Designing a nanobody against a small ubiquitin-related modifier

The target is a small ubiquitin-related modifier from asterids.

Target sequence: MDVCCLQDGNELFFRIRRSTQLKKLMGAYCDRQSMELNSVAFLFDGRRLRAEQTPHELEMEDGDEIDAMLHQTGGASA

Starting nanobody, numbered sequentially along the chain: QVQLQESGGGLVQAGGSLRLSCAASGNIDSINYMGWYRQAPGKERELVAGIDRGGNTEYADSVKGRFTISRDNAKNTVYLQMNSLKPEDTAVYYCAVGESVPGSSDVWEFYWGQGTQVTVSS

Predicted complex (target, then binder):
Amino acid sequence: MDVCCLQDGNELFFRIRRSTQLKKLMGAYCDRQSMELNSVAFLFDGRRLRAEQTPHELEMEDGDEIDAMLHQTGGASA
Amino acid sequence: QVQLQESGGGLVQAGGSLRLSCAASGNIDSINYMGWYRQAPGKERELVAGIDRGGNTEYADSVKGRFTISRDNAKNTVYLQMNSLKPEDTAVYYCAVGESVPGSSDVWEFYWGQGTQVTVSS
């Protein structure tokens, strides 16, 4: 099933099986965006996802979207 | 990382033929899948045809028997031969390449070209 993972202006598209844990998709998104997994909240249908969940457990359908939100504050790391 | 260049689109009369090309460059050794999707205005992007590294092909039911996908490994280029074109084939056609997410065969990330317009007039 195709899943679109979105952050404002940064869209990534994945294909994933319904029984596969979202962990690898979330990791790939973060690696691509040069972010730490712990710094990003992933949301589906307004609810926060956990890495061990699967599209099947969430009742996701083909073409559904996952929102990726950076939840750390403070832009400068100095 | 991977850059895609589509070509071969244009205007054609119904019943005609077009051949689309997409050349991949950059980190091409990671590409496991090449294909074509299309999107008409106001509609969702849909699969047209795809081909994997092993040569296995897939087609949307609406194009089976009319479209043929092929791959030139020496040029890292995928082609879509479109025959017996119909007005409903009018869309922007996007080249797509997919690479497996490390450590998984069940998760693929897709990259997209800028798209090429195909217009089929009656």

Every structure and binding outcome here comes from computation, and none has been measured.

Problem: What does D106G, in the nanobody's CDR3, do to the starting design?

Solution: It is predicted to weaken binding, so the starting design remains the current lead. Asp106 packs against the target's Arg17 and Thr20, hydrogen-bonds to Thr20 and makes a backbone hydrogen bond with Arg17. The variant has no reliable pose, but losing the side chain and loosening the backbone could both contribute.

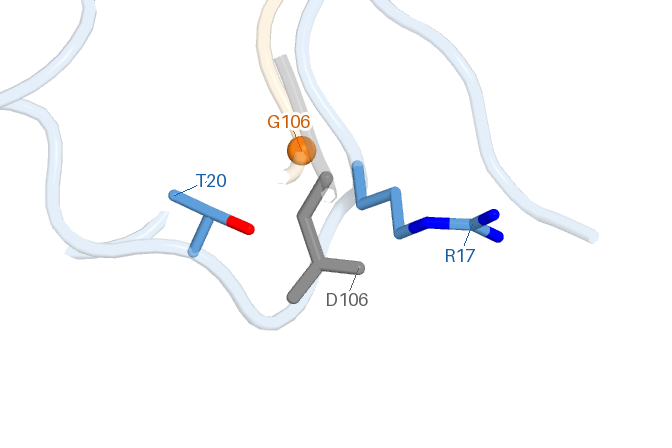
D106G beside the target's Arg17 and Thr20, with the old side chain gray, the new one orange and target residues blue. Only one of the repeated predictions is pictured each time, with dashes for its possible hydrogen bonds; some don't hold up in repeat predictions, and the text doesn't count them.

Problem: How do the CDR3 substitutions D106N, E109D and Y111G fare together?

Solution: The modelled interface deteriorates, and the placement becomes uncertain. In the current lead, Glu109 lies against the target's Phe14 and forms a salt bridge with its Arg32, to which Tyr111 also hydrogen-bonds. A shorter acid and a glycine may leave Arg32 poorly partnered, while Asn106 gives up a charge.

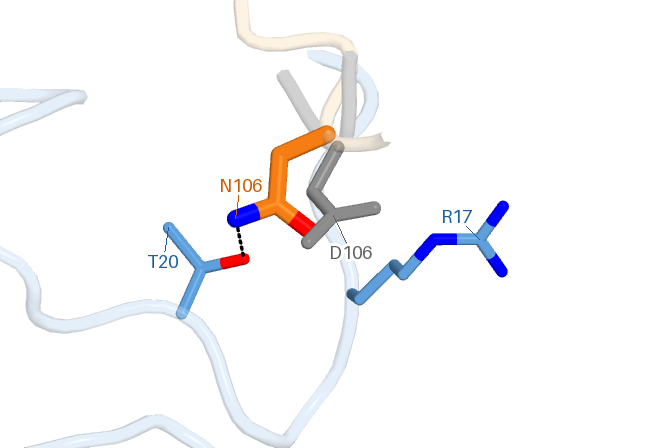
D106N with the target's Arg17 and Thr20.

Problem: What about G103A, D106I and Y111K, also in CDR3?

Solution: This variant is less likely to bind, by the model, and has no dependable pose. Gly103 only grazes the target's Lys24, so the other changes are likelier causes: isoleucine lacks Asp106's polar side chain, and Lys111 could repel the target's Arg32.

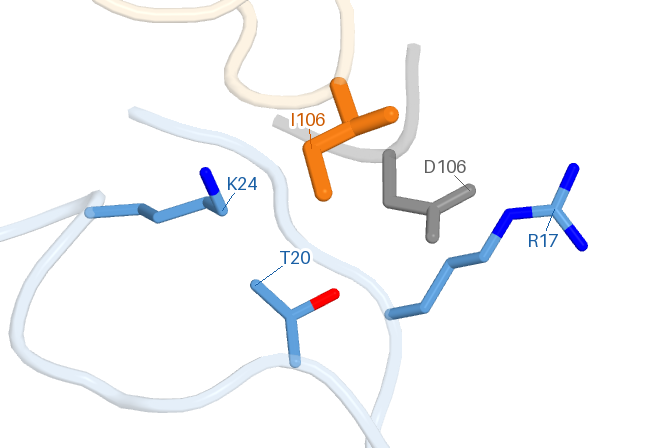
D106I near the target's Arg17, Thr20 and Lys24.

Problem: What happens with V107P alone, within CDR3?

Solution: The result is a large predicted loss. Val107 nestles against the target's Ile16, on a strand, and Leu25, on a helix. The model cannot place the variant confidently. Proline may fit this hydrophobic spot badly or distort the neighbouring backbone, which hydrogen-bonds to the target.

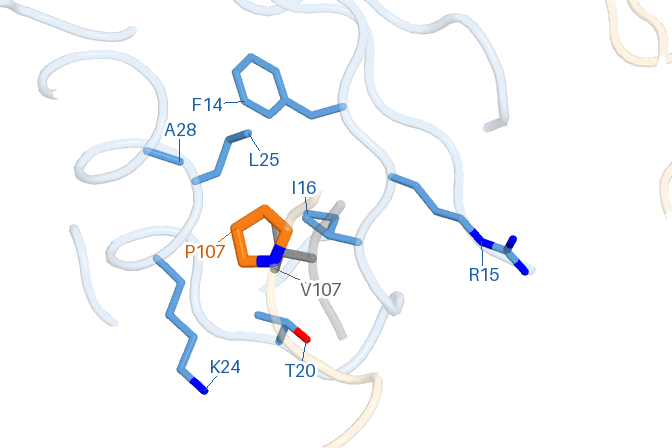
V107P among the target's Phe14, Ile16, Leu25 and Ala28.

Problem: How does V107D compare with the current lead?

Solution: It is predicted to bind more weakly, again without a settled pose. Aspartate is close to valine in size, but burying its charge against the target's Ile16 and Leu25 would probably be costly.

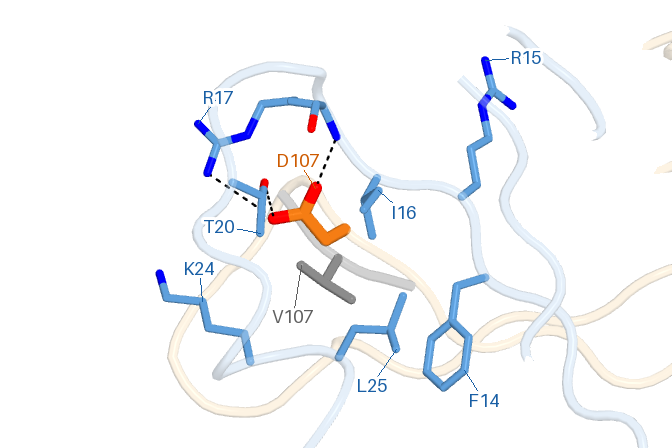
V107D with the target's Phe14, Ile16 and Leu25.

Problem: What follows from V101I, G103S and D106S in CDR3?

Solution: The modelled interface deteriorates, leaving the pose in doubt. Val101 rests on the target's Phe14 and Ala28, where isoleucine might be crowded. However, replacing Asp106 alone has already brought a predicted loss, so the changes at 101 and 103 may be harmless.

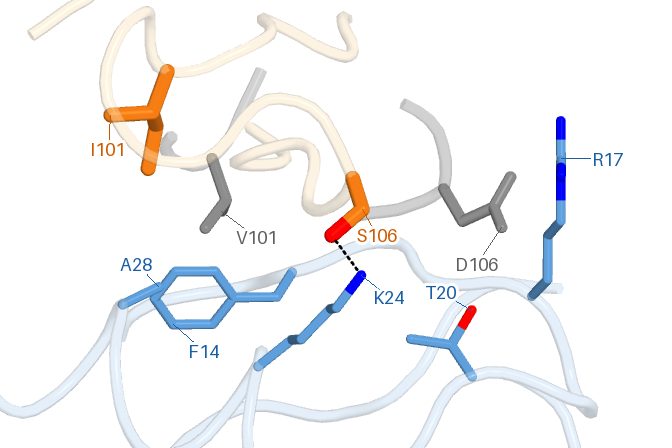
D106S and V101I with the target's Phe14, Arg17, Thr20 and Ala28.

Problem: How does the model treat D106H, V107Y and E109I, all in CDR3?

Solution: It predicts much weaker binding and finds no convincing pose. Two acids disappear from a loop facing the target's Arg17 and Arg32, and a bulky ring replaces the valine against its Ile16 and Leu25. Any of these could be responsible.

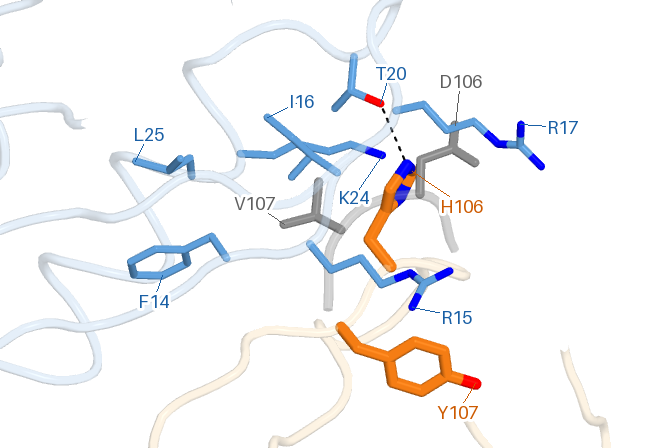
D106H and V107Y near the target's Ile16, Arg17, Thr20 and Leu25.

Problem: What is the effect of D106S, F110K and Y111L in CDR3?

Solution: Together they give a predicted loss, with no trustworthy pose. Phe110 makes a backbone hydrogen bond with the target's Phe13 and packs on both Phe13 and Arg15, so lysine would put like charges close together. Leu111 cannot keep the hydrogen bond to the target's Arg32, and Asp106 is also gone.

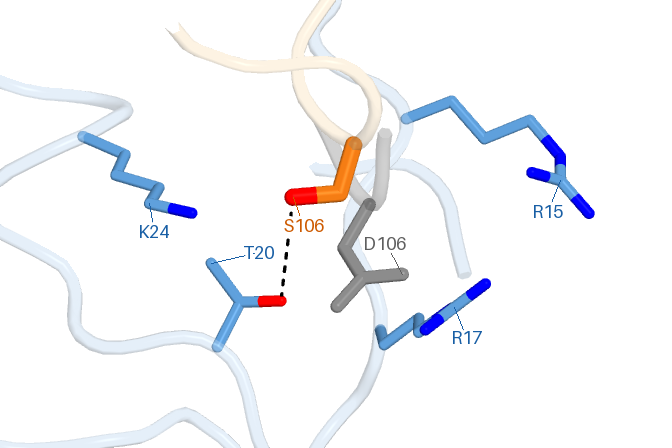
D106S alongside the target's Arg15, Arg17, Thr20 and Lys24.

Problem: Where do the CDR3 substitutions S104E, F110W and Y111P lead?

Solution: The variant is predicted to bind more weakly, and its placement is unresolved. Ser104 touches the target's Lys24, which should suit glutamate. More plausibly, tryptophan is too large beside the target's Phe13, or proline disturbs the backbone next to that contact while removing the hydrogen bond to its Arg32.

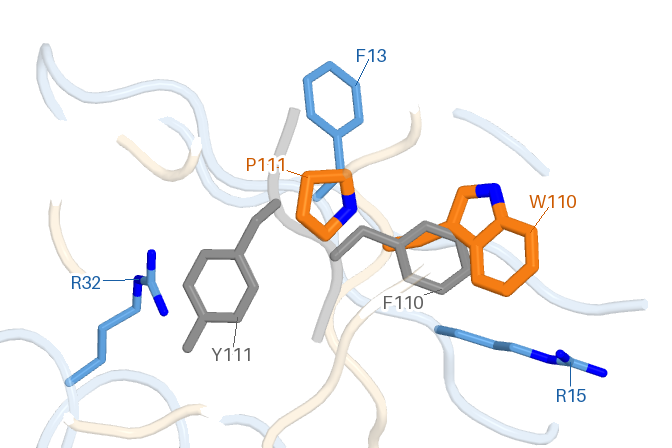
F110W and Y111P with the target's Phe13, Arg15 and Arg32.

Problem: What comes of N56D in CDR2 with V101T and S104D in CDR3?

Solution: Predicted binding is about the same, so the current lead stays. Asp104 and Asp106 both gain salt bridges to the target's Lys24, and Val107 now packs on it. These gains may be offset elsewhere: Thr101 keeps the target's Ala28 but loses its Phe14, and Asp106 loses Thr20 and the backbone bond to Arg17. Position 56 has no steady contact either way.

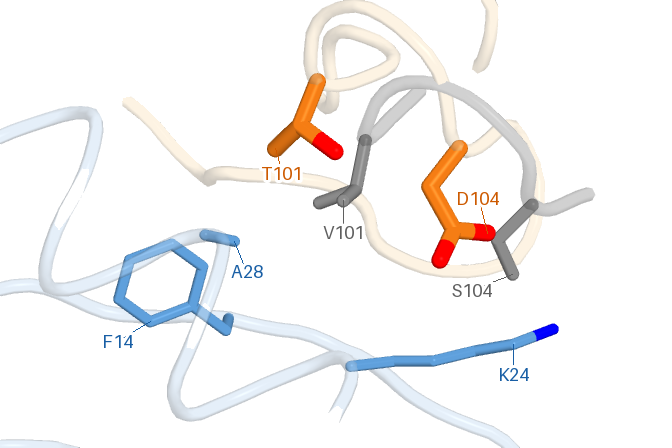
V101T and S104D with the target's Phe14, Lys24 and Ala28.

Problem: How do E58D in CDR2 and V107Y and F110I in CDR3 perform?

Solution: The modelled interface deteriorates sharply, and no clear pose emerges. Glu58 forms a salt bridge with the target's Arg15 that a shorter acid may not reach, and isoleucine changes the shape presented to its Phe13. Both variants carrying Tyr107 show large predicted losses, which suggests crowding, though neither isolates it.

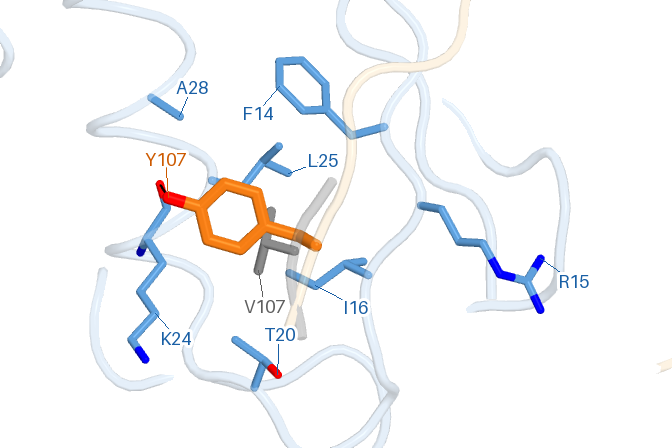
V107Y among the target's Phe14, Ile16, Leu25 and Ala28.

Problem: What does W108L in CDR3 do by itself?

Solution: It is predicted to strengthen binding, and this variant becomes the current lead. Like tryptophan, leucine packs on the target's Arg15 and makes a backbone hydrogen bond to it, so the large ring appears unnecessary. Nearby, Asp106 gains a salt bridge to the target's Lys24 but loses its backbone bond to Arg17, Val107 trades Leu25 for Lys24, and Ser104 eases off Lys24. The smaller side chain may let the loop settle better, though these exchanges do not clearly explain the gain.

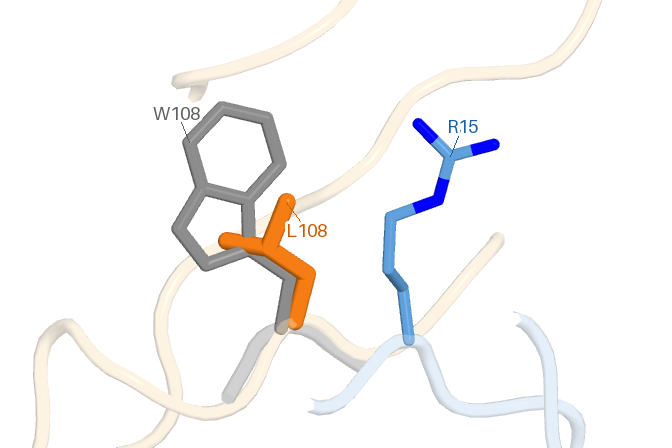
W108L beside the target's Arg15.

Problem: With Leu108 in place, what do D106N, L108F and E109L in CDR3 do?

Solution: They are predicted to weaken binding greatly, and the pose is unreliable. In the current lead, Asp106 forms salt bridges with the target's Arg17 and Lys24, and Glu109 with its Arg32. Neutral replacements cannot make these, and phenylalanine returns bulk beside the target's Arg15.

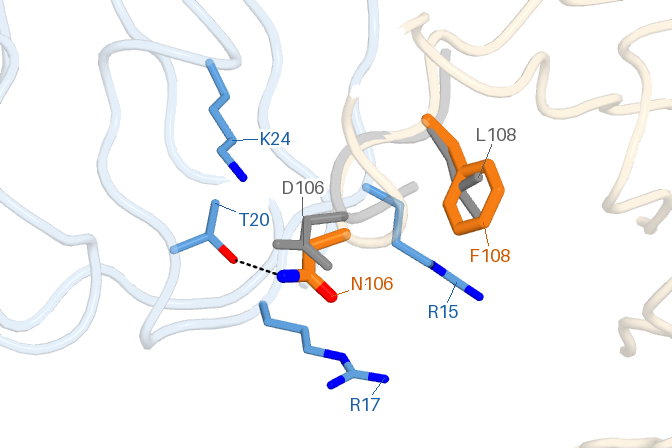
D106N and L108F with the target's Arg15, Arg17, Thr20 and Lys24.

Problem: What about E58H alone, in CDR2?

Solution: The variant is far less likely to bind, by the model, which cannot settle on a pose. Histidine lacks the negative charge that pairs Glu58 with the target's Arg15. With nothing else changed, this points to that salt bridge as an anchor.

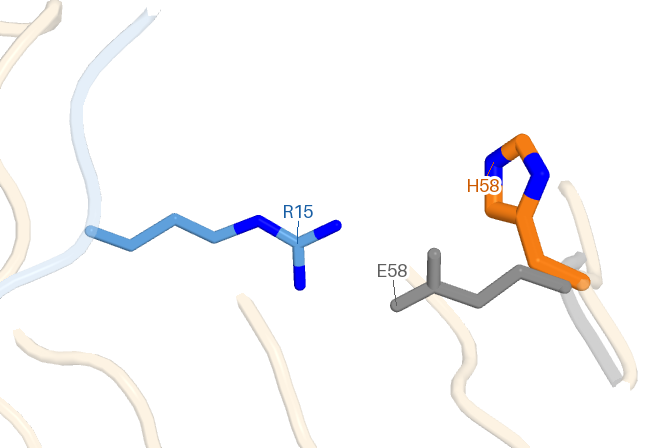
E58H next to the target's Arg15.

Problem: How do Y33S in CDR1 and V101S and D106Q in CDR3 turn out?

Solution: They bring a large predicted loss and an uncertain pose. Tyr33 lies against the target's Arg15 and Val101 against its Ala28, and small serines would probably cover less of each. Gln106 also lacks the charge for salt bridges to the target's Arg17 and Lys24.

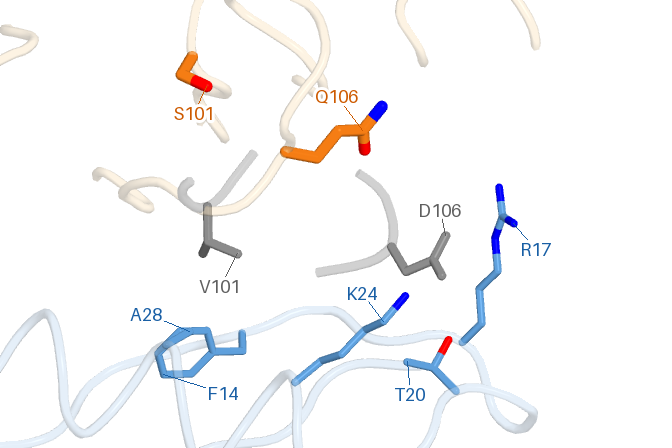
D106Q and V101S, laid onto the earlier design's pose, with the target's Phe14, Arg17, Thr20, Lys24 and Ala28.

Problem: What results from D29S in CDR1 with S104E and F110L in CDR3?

Solution: The modelled interface improves, and all three substitutions enter the current lead. Where Ser104 only brushed the target's Lys24, Glu104 packs on it and forms a salt bridge. Leu110 keeps the backbone bond and packing with the target's Phe13 but lets go of Arg15, while Val107 gains Leu25 and Ala28. Position 29 has no steady contact before or after. The new charge pair is a plausible contributor, but it is not isolated, and Glu104 earlier accompanied a predicted loss with different partners.

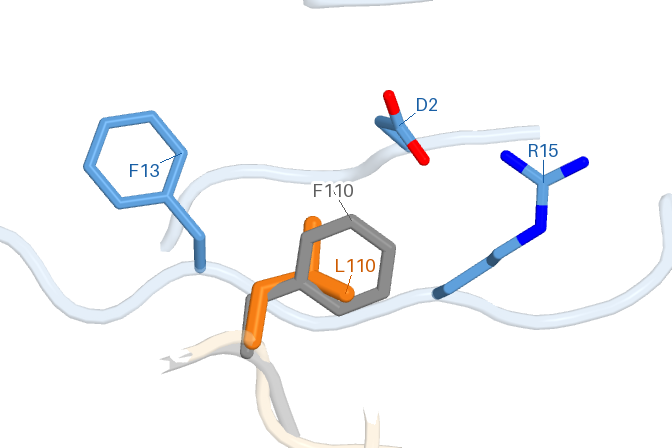
F110L with the target's Asp2, Phe13 and Arg15.

Problem: What do E104Q, L108F and L110K in CDR3 do to this design?

Solution: It is now predicted to bind much more weakly, with no credible pose. Glutamine cannot keep the salt bridge to the target's Lys24, and lysine replaces a hydrophobic contact on its Phe13, close to Arg15. Phenylalanine might also disturb the backbone bond from position 108 to that arginine.

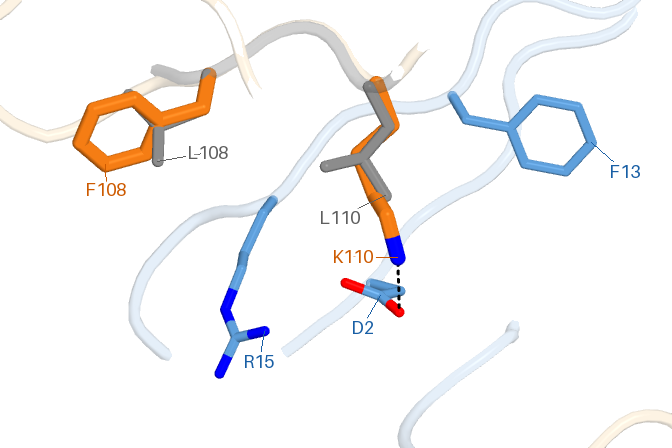
L110K and L108F near the target's Asp2, Phe13 and Arg15.

Problem: How do N32E in CDR1 and S100P and G103I in CDR3 fare?

Solution: They give a predicted gain and are carried forward. Gly103 has no steady contact, whereas Ile103 packs against Asp31 on the target's helix. The nanobody's positions 32 and 100 make no lasting contact in either form, although proline may stiffen the loop. Added packing and rigidity could each help, and their shares are unknown.

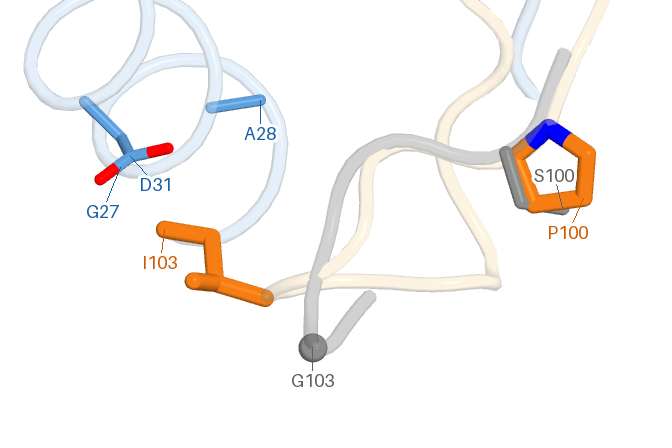
G103I and S100P with the target's Gly27, Ala28 and Asp31.

This variant is the best overall. It carries D29S, N32E, S100P, G103I, S104E, W108L and F110L, has a confidently modelled interface, and is predicted to bind much more tightly than the starting design.

Final sequence: QVQLQESGGGLVQAGGSLRLSCAASGNISSIEYMGWYRQAPGKERELVAGIDRGGNTEYADSVKGRFTISRDNAKNTVYLQMNSLKPEDTAVYYCAVGEPVPIESDVLELYWGQGTQVTVSS

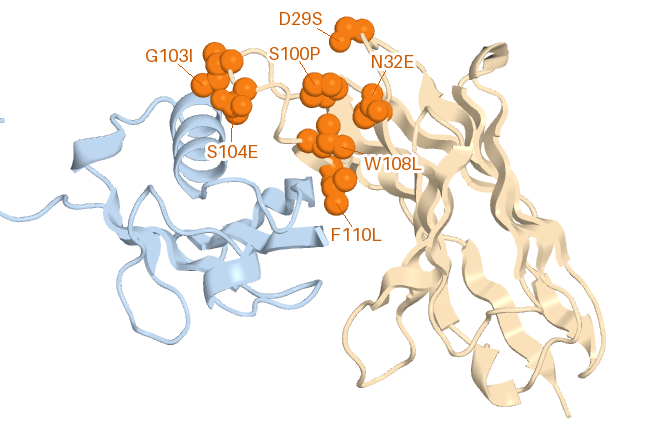
The final complex, with the target pale blue, the nanobody pale orange and side chains that differ from the start as orange spheres.

The predictions favor a CDR3 that lies along the target's strand, with backbone hydrogen bonds from Leu108 to the target's Arg15 and from Leu110 to its Phe13. Compact hydrophobic side chains suit this stretch, especially Val107, which sits among the target's Phe14, Ile16, Lys24, Leu25 and Ala28. The nanobody's Val101 and Ile103 extend the packing along the helix, while its Tyr33 covers the target's Arg15, its Trp112 meets Phe13 and its Tyr37 hydrogen-bonds to Asp2.

Around this core, the predictions favor acids facing the target's basic residues: Glu58 for Arg15, Glu104 and Asp106 for Lys24, and Glu109 for Arg32. Single substitutions support keeping Glu58, Asp106 and Val107 and choosing leucine over tryptophan at 108, while the other preferences rest on combined changes or modelled contacts. The model argues against removing those acids and against proline or aspartate at 107, and, less directly, against tyrosine at 107 or lysine at 110.